Scientist: The target is precorrin-2 dehydrogenase from Motiliproteus sp. MSK22-1.

Target sequence: MIKTAGPLRPSFALKDEIMDTLPILLRSNSTQALLIGSGSEAAATAQVLVQAKVRVTVISYDPSEPLKRLIDQAEVTHLEKDFEDSDLEERDLVVVADLPEEETENIVARVHRRHIPINVIEHPELSSFYFSD

Starting nanobody: QVQLVESGGGSAQPGGSLRLSCAVSGSNFDLVSVGWFRQAPGKQRELVARIYVVSDRTNYADSVKGRFTISRDNGWNTVYLQSNSLKPEDSAVYYCNVRAVDEDTNKLPKYWGQGTQVTVSS

The two are predicted to dock like this:
Amino acid sequence: MIKTAGPLRPSFALKDEIMDTLPILLRSNSTQALLIGSGSEAAATAQVLVQAKVRVTVISYDPSEPLKRLIDQAEVTHLEKDFEDSDLEERDLVVVADLPEEETENIVARVHRRHIPINVIEHPELSSFYFSD
Amino acid sequence: QVQLVESGGGSAQPGGSLRLSCAVSGSNFDLVSVGWFRQAPGKQRELVARIYVVSDRTNYADSVKGRFTISRDNGWNTVYLQSNSLKPEDSAVYYCNVRAVDEDTNKLPKYWGQGTQVTVSS
Repeated sequence: MIKTAGPLRPSFALKDEIMDTLPILLRSNSTQALLIGSGSEAAATAQVLVQAKVRVTVISYDPSEPLKRLIDQAEVTHLEKDFEDSDLEERDLVVVADLPEEETENIVARVHRRHIPINVIEHPELSSFYFSD
Repeated sequence: QVQLVESGGGSAQPGGSLRLSCAVSGSNFDLVSVGWFRQAPGKQRELVARIYVVSDRTNYADSVKGRFTISRDNGWNTVYLQSNSLKPEDSAVYYCNVRAVDEDTNKLPKYWGQGTQVTVSS
């Protein structure tokens, strides 16, 4: 099991809820993640994924300074664009962070239609997978 | 397009129960969430309960926790609000609300039902 930072994000709030979940170990070196967002939660998640050796593509117009550092060090692929359905091609996971509610819900529905697991940081109600502690 | 038909409203005694239904139909949409809101005379419309499609998670107003249960059928054709231990304060018009992405435009309009009256006698 790959250990990441513990329950540092509200999307890990499994203690107080009855949820049906299947714990798995995902091989990181063959995993492609799409991260949509620009702020501090996006940066923290990108850092975790990069440290785990997941291949990360970030869609962001105005990345936060920590995210810029990952981009400048070529640790993630950066796309300065709006999200489009074609960005979901070949993705194993999607993560959304730091976006307005309506934009987030729109992305969630389009990702869910394609049966791709999605985590919305701080929004377990919009997430179909959760990071373990 | 999404169409909503609400049913199940009516009168109840204090401590009684009612089951509200919201039939969701139409084509070319992807549901995000379905919720129940209510509005009593002279008050603002307030969220009662919401259920999310991706996670099946539910959210309740504090005033109804433990008394009301939101649920859905397997196909998301009908969403229910089982309203138990009813109080006069629960008297209101109850509205179904759907958030769904229009597959043709990728926009996320809000859809509201016509409302159904719940009246709990004192």

Colleague: All structures and binding outcomes here are computed predictions, untested by experiment.

Scientist: Numbering sequentially along each chain, what does the nanobody's Arg99→Lys do?

Colleague: It is predicted to boost binding. In CDR3, arginine forms a salt bridge with the target's Glu105, whereas lysine pairs with both Glu101 and Glu105, which may suit this acidic helical patch better. This becomes the reference.

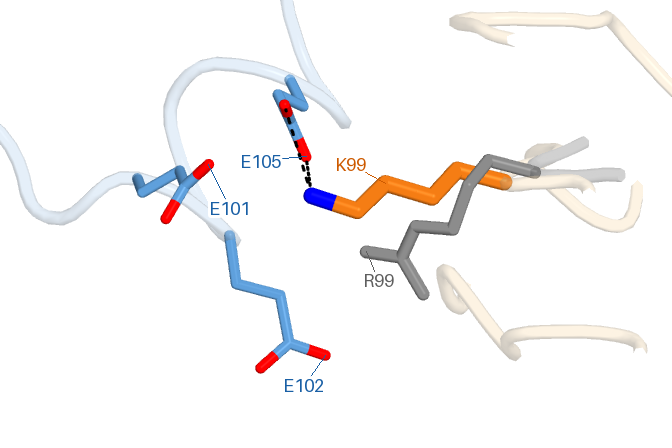
Arg99→Lys near the target's Glu101, Glu102 and Glu105, with the old side chain gray, the new orange and target residues blue. Throughout, dashed lines are the polar contacts of just the one model drawn; the text follows the consensus of the predictions, so the two can differ.

Scientist: And Tyr52→Phe/Ser55→Gly, in CDR2?

Colleague: Predicted binding is far weaker. In the reference, Tyr52 lies against the target's loop residues Glu125 and Leu126, and Ser55 hydrogen-bonds to the Glu125 backbone. Both changes remove a hydroxyl, but the candidate cannot be placed reliably, so the cause is uncertain.

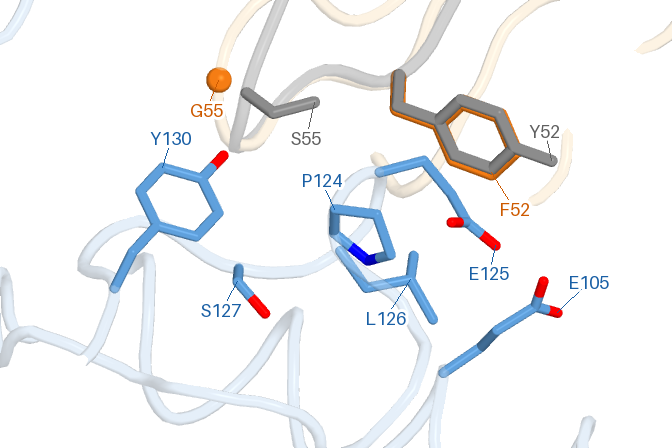
Tyr52→Phe/Ser55→Gly with the target's Glu125, Leu126 and Ser127.

Scientist: What about neighboring Val53→Ile?

Colleague: Predicted binding is essentially unchanged. Either side chain only grazes the target's His112, so the extra carbon apparently adds little. Valine stays.

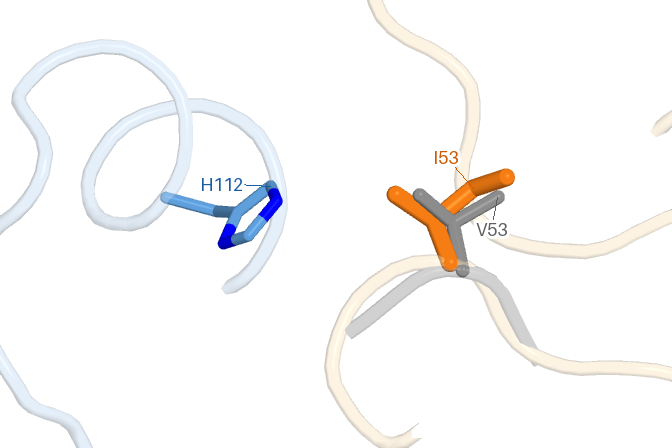
Val53→Ile beside the target's His112.

Scientist: How does Tyr52→Met fare?

Colleague: It is predicted to diminish binding sharply. Methionine touches the target's Glu125 but loses Leu126, and the binder's Val54 loses the target's Ser127. A flexible chain seems a poor substitute for the broad ring.

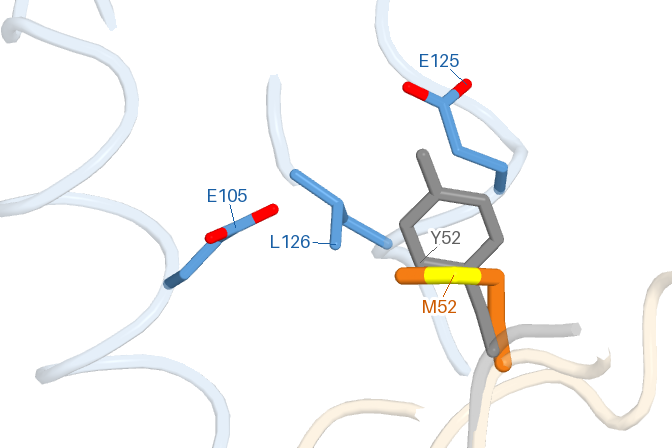
Tyr52→Met with the target's Glu105, Glu125 and Leu126.

Scientist: Next is Val53→Asp/Val101→Ile.

Colleague: Predicted binding is much weaker. In CDR3, isoleucine adds the target's Arg110 to valine's contacts with Asn106 and Ala109, while the binder's Leu108 loses the target's Glu102. Aspartate still only skims the target's His112. Its charge may be unwelcome, but the changes cannot be separated.

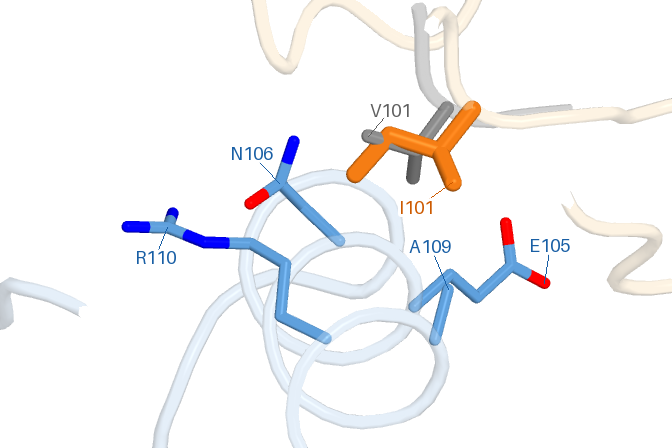
Val101→Ile with the target's Asn106, Ala109 and Arg110.

Scientist: What happens with Val32→Thr/Leu108→Val?

Colleague: The pair is predicted to diminish binding. In CDR1, polar threonine nearly loses valine's contact with the target's Glu105. Val108 keeps leucine's target partners, Glu102 and Glu105, and adds a backbone hydrogen bond to Glu102. Elsewhere, packing against the target's Arg110 and Arg113 loosens, perhaps outweighing that gain.

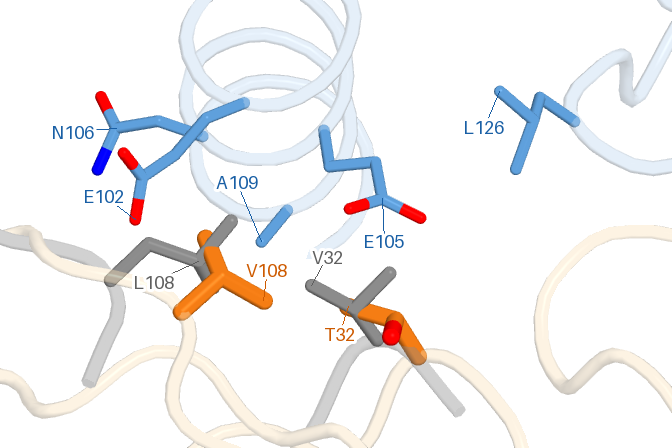
Val32→Thr/Leu108→Val near the target's Glu102 and Glu105.

Scientist: And Arg57→Ile/Glu103→Gln?

Colleague: Predicted binding is stronger, making this the reference. In CDR2, isoleucine gives up arginine's salt bridge to the target's Glu17 but touches Glu17, Pro124 and Glu125. In CDR3, glutamine still rests against the target's Arg113, without glutamate's salt bridge. The contacts don't explain the gain, though salt bridges exposed to water often contribute little.

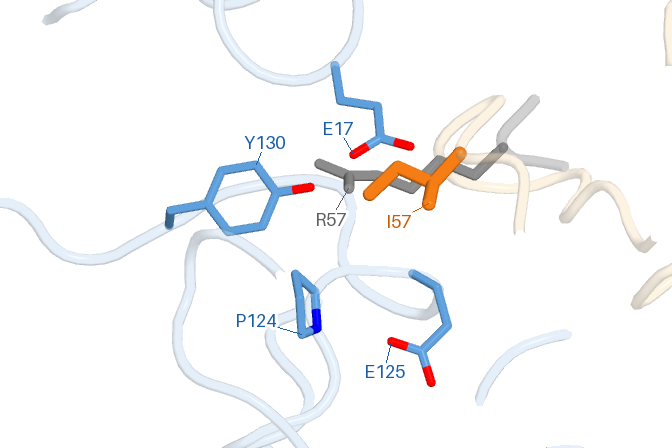
Arg57→Ile with the target's Glu17, Pro124 and Glu125.

Scientist: What about Lys107→Ser/Pro109→Gly, in CDR3?

Colleague: This is predicted to boost binding and is carried forward as the reference. Position 107 only brushes the target's Asn106 either way, and 109 has no lasting contact. However, the binder's Lys110 gains a salt bridge to the target's Glu102, possibly because the loop can settle differently.

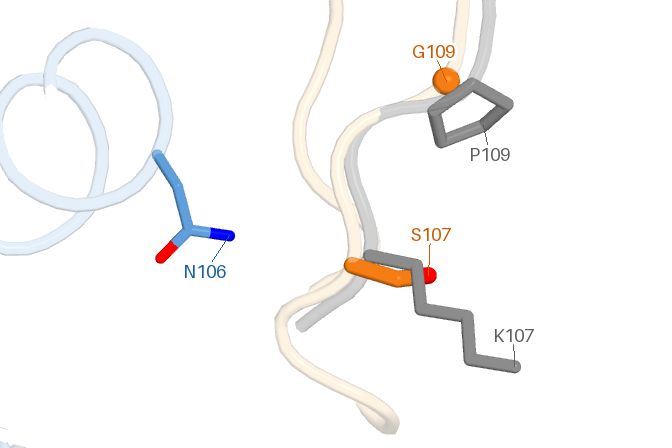
Lys107→Ser/Pro109→Gly near the target's Asn106.

Scientist: How does Tyr52→Asn/Ser107→Thr compare?

Colleague: Predicted binding is weaker, despite a new hydrogen bond from the binder's Asn106 to the target's Asp85. Threonine, like serine, hardly meets the target. Asn52 keeps the target's Glu125 but loses Leu126, again suggesting that the ring matters.

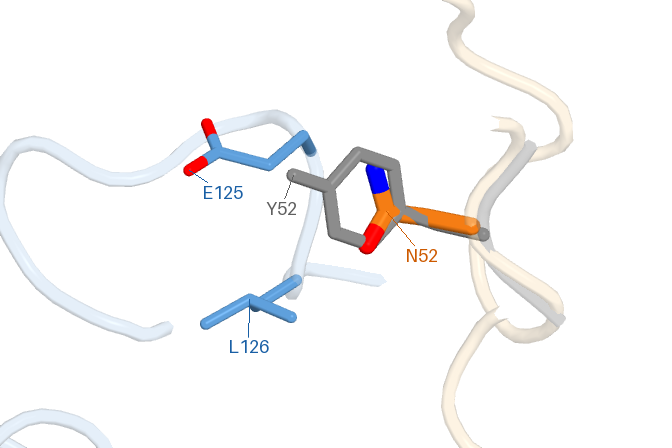
Tyr52→Asn beside the target's Glu125 and Leu126.

Scientist: In CDR1, what does Asp30→Glu/Val32→Tyr do?

Colleague: It is predicted to diminish binding greatly. Glutamate keeps the salt bridge to the target's Arg113 and adds Ala109, while tyrosine reaches beyond Glu105 to Val108 and Leu126. But the binder's Val54 loses the target's Ser127 and Ser128, and Ile57 loses Pro124. The added bulk may displace CDR2.

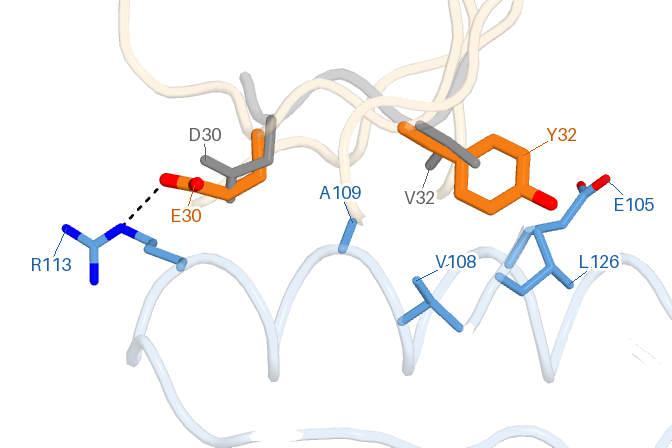
Asp30→Glu/Val32→Tyr with the target's Glu105, Val108, Ala109, Arg113 and Leu126.

Scientist: And Ser55→Asp/Ile57→Val?

Colleague: Predicted binding is far weaker. Aspartate loses serine's hydrogen bond to the target's Glu125 backbone, perhaps repelled by that acidic residue. The shorter Val57 misses the target's Pro124, and the binder's Val54 comes away from the target's Val108 and His112.

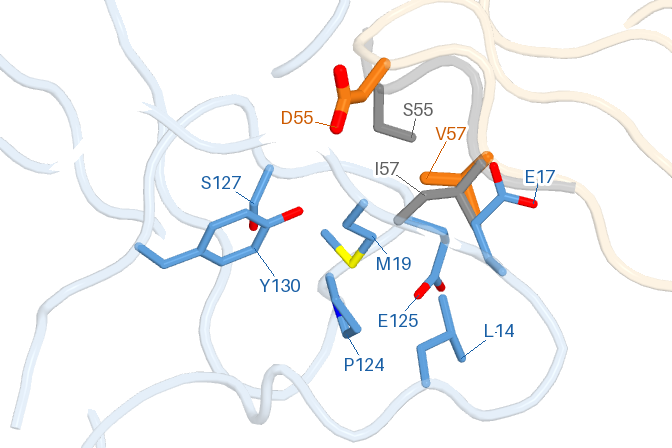
Ser55→Asp/Ile57→Val near the target's Pro124, Glu125, Ser127 and Tyr130.

Scientist: Next comes Val54→Tyr/Asn106→Asp.

Colleague: Together they are predicted to diminish binding. Val54 nestles between the target's helix, at Val108 and His112, and its loop, at Leu126 through Ser128. Tyrosine, probably too large, touches only the helix. In CDR3, Asp106 gains salt bridges to the target's Arg110 and Arg113 but sits near the like-charged Asp85.

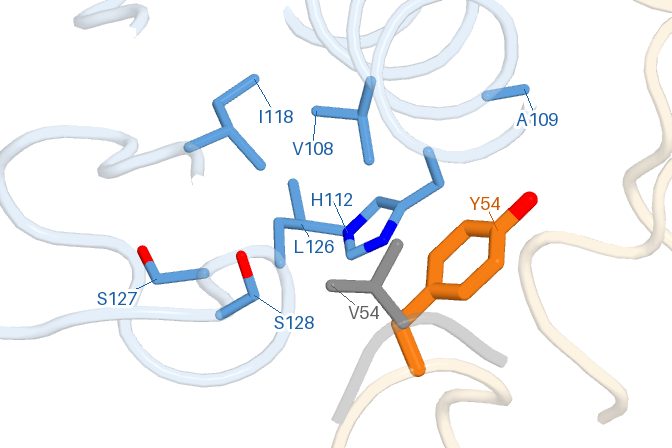
Val54→Tyr with the target's Val108, Ala109, His112, Leu126, Ser127 and Ser128.

Scientist: What about Tyr52→Gln/Ser55→Phe?

Colleague: Predicted binding is much weaker. Glutamine makes only glancing contacts. Phenylalanine lies along the target's Leu126 through Ser128 but lacks serine's hydrogen bond. It may also crowd out the binder's Val54, which loses the target's Val108, Leu126 and Ser127.

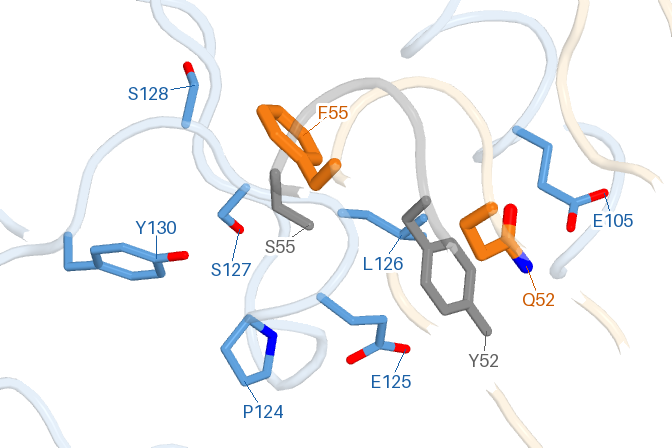
Tyr52→Gln/Ser55→Phe near the target's Glu125, Leu126, Ser127 and Ser128.

Scientist: And Tyr52→Ile/Leu108→Arg?

Colleague: This candidate is predicted to diminish binding markedly. Arginine adds a salt bridge to the target's Glu105, but isoleucine scarcely reaches Glu125 and Leu126, and the binder's Val54 and Ser55 lose loop contacts. Hydrophobicity alone seems insufficient at position 52.

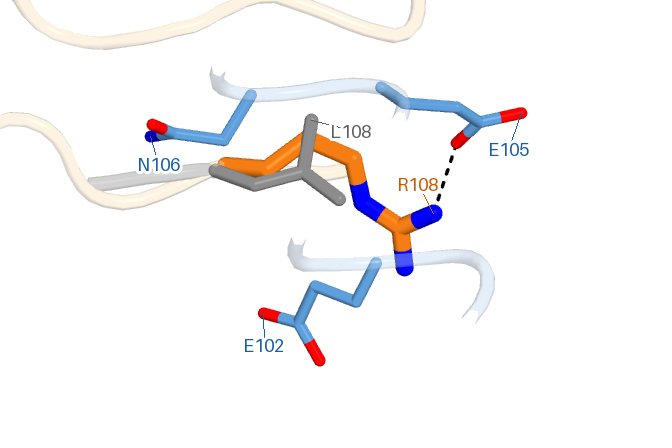
Leu108→Arg with the target's Glu102, Glu105 and Asn106.

Scientist: How does Asp30→Ala/Val101→Ala do?

Colleague: Predicted binding is weaker. Ala30 forfeits the salt bridge to the target's Arg113, and Ala101 retains little of valine's packing against the target's Asn106, Ala109 and Arg110. Either loss could loosen the hold on the helix.

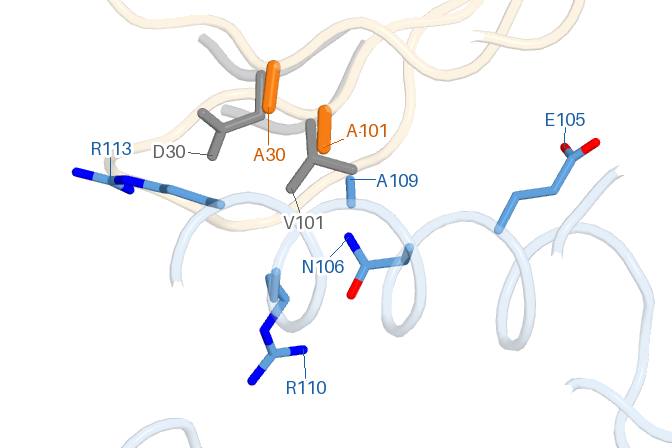
Asp30→Ala/Val101→Ala with the target's Asn106, Ala109, Arg110 and Arg113.

Scientist: What about Ile57→Met/Leu108→Ile?

Colleague: Predicted binding is about level, so the reference stands. Methionine keeps the target's Pro124 and Glu125 and adds Leu14, while Ile108 keeps Glu105 but loses Glu102. These conservative changes may be tolerated or may cancel out.

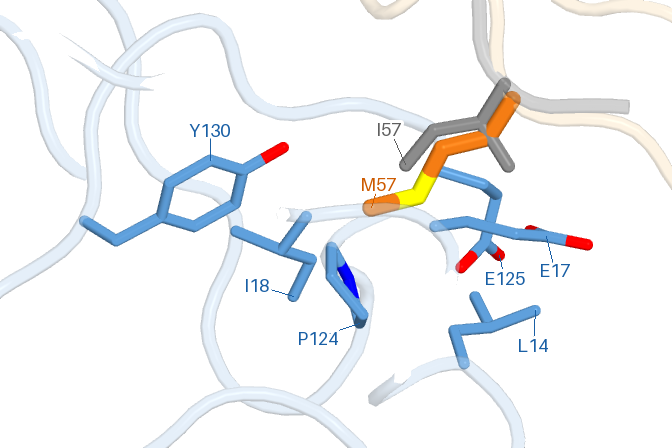
Ile57→Met near the target's Leu14, Pro124 and Glu125.

Scientist: And Val32→Asn/Val101→Trp?

Colleague: The pair is predicted to diminish binding. Asparagine trades the target's Glu105 for Ala109, and tryptophan trades the target's Asn106 for Arg113. The binder's Gln103 loses that arginine, and Lys99 loses its bridge to the target's Glu101, hinting that the bulky ring shifts CDR3.

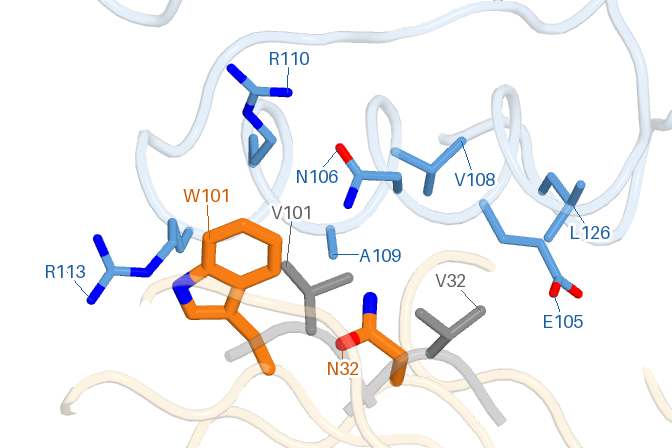
Val32→Asn/Val101→Trp with the target's Glu105, Asn106, Ala109, Arg110 and Arg113.

Scientist: Which design comes out best overall?

Colleague: The one carrying Arg57→Ile/Arg99→Lys/Glu103→Gln/Lys107→Ser/Pro109→Gly. Its predicted binding is far stronger than the starting nanobody's, and its interface is modelled with confidence.

Final sequence: QVQLVESGGGSAQPGGSLRLSCAVSGSNFDLVSVGWFRQAPGKQRELVARIYVVSDITNYADSVKGRFTISRDNGWNTVYLQSNSLKPEDSAVYYCNVKAVDQDTNSLGKYWGQGTQVTVSS

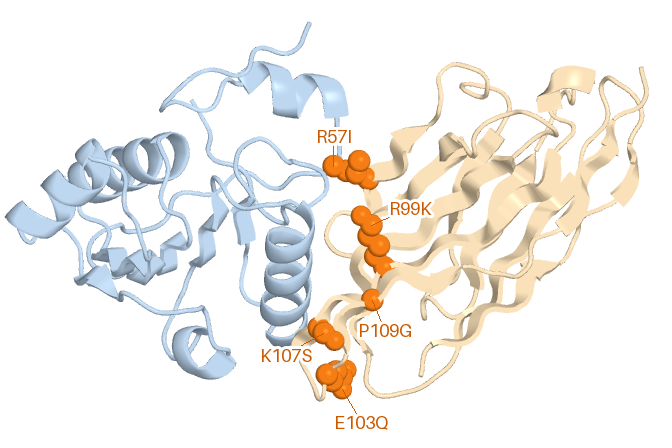
The final complex, with the target pale blue, the binder pale orange and side chains that differ from the start as orange spheres.

Scientist: So what does this target want from a binder?

Colleague: At the target's loop, the predictions favor a closely fitted CDR2: Tyr52 against Glu125 and Leu126, compact Val54 between loop and helix, small Ser55 hydrogen-bonding to the backbone, and a sizeable hydrophobic residue at 57.

Along the target's helix, they favor binder lysines at 99 and 110 facing Glu101, Glu102 and Glu105, with Asp30 and Gln103 meeting Arg113. Modest hydrophobic side chains at binder positions 32, 101 and 108 supply packing, and the binder's Asn106 adds a backbone hydrogen bond. Serine at 107 with glycine at 109 may help indirectly.

They argue against replacing Tyr52 and, less certainly because those changes come in pairs, against bulky rings at 32, 54, 55 or 101 and aspartate at 53 or 55. New contacts do not appear to pay when CDR2 loses its fit.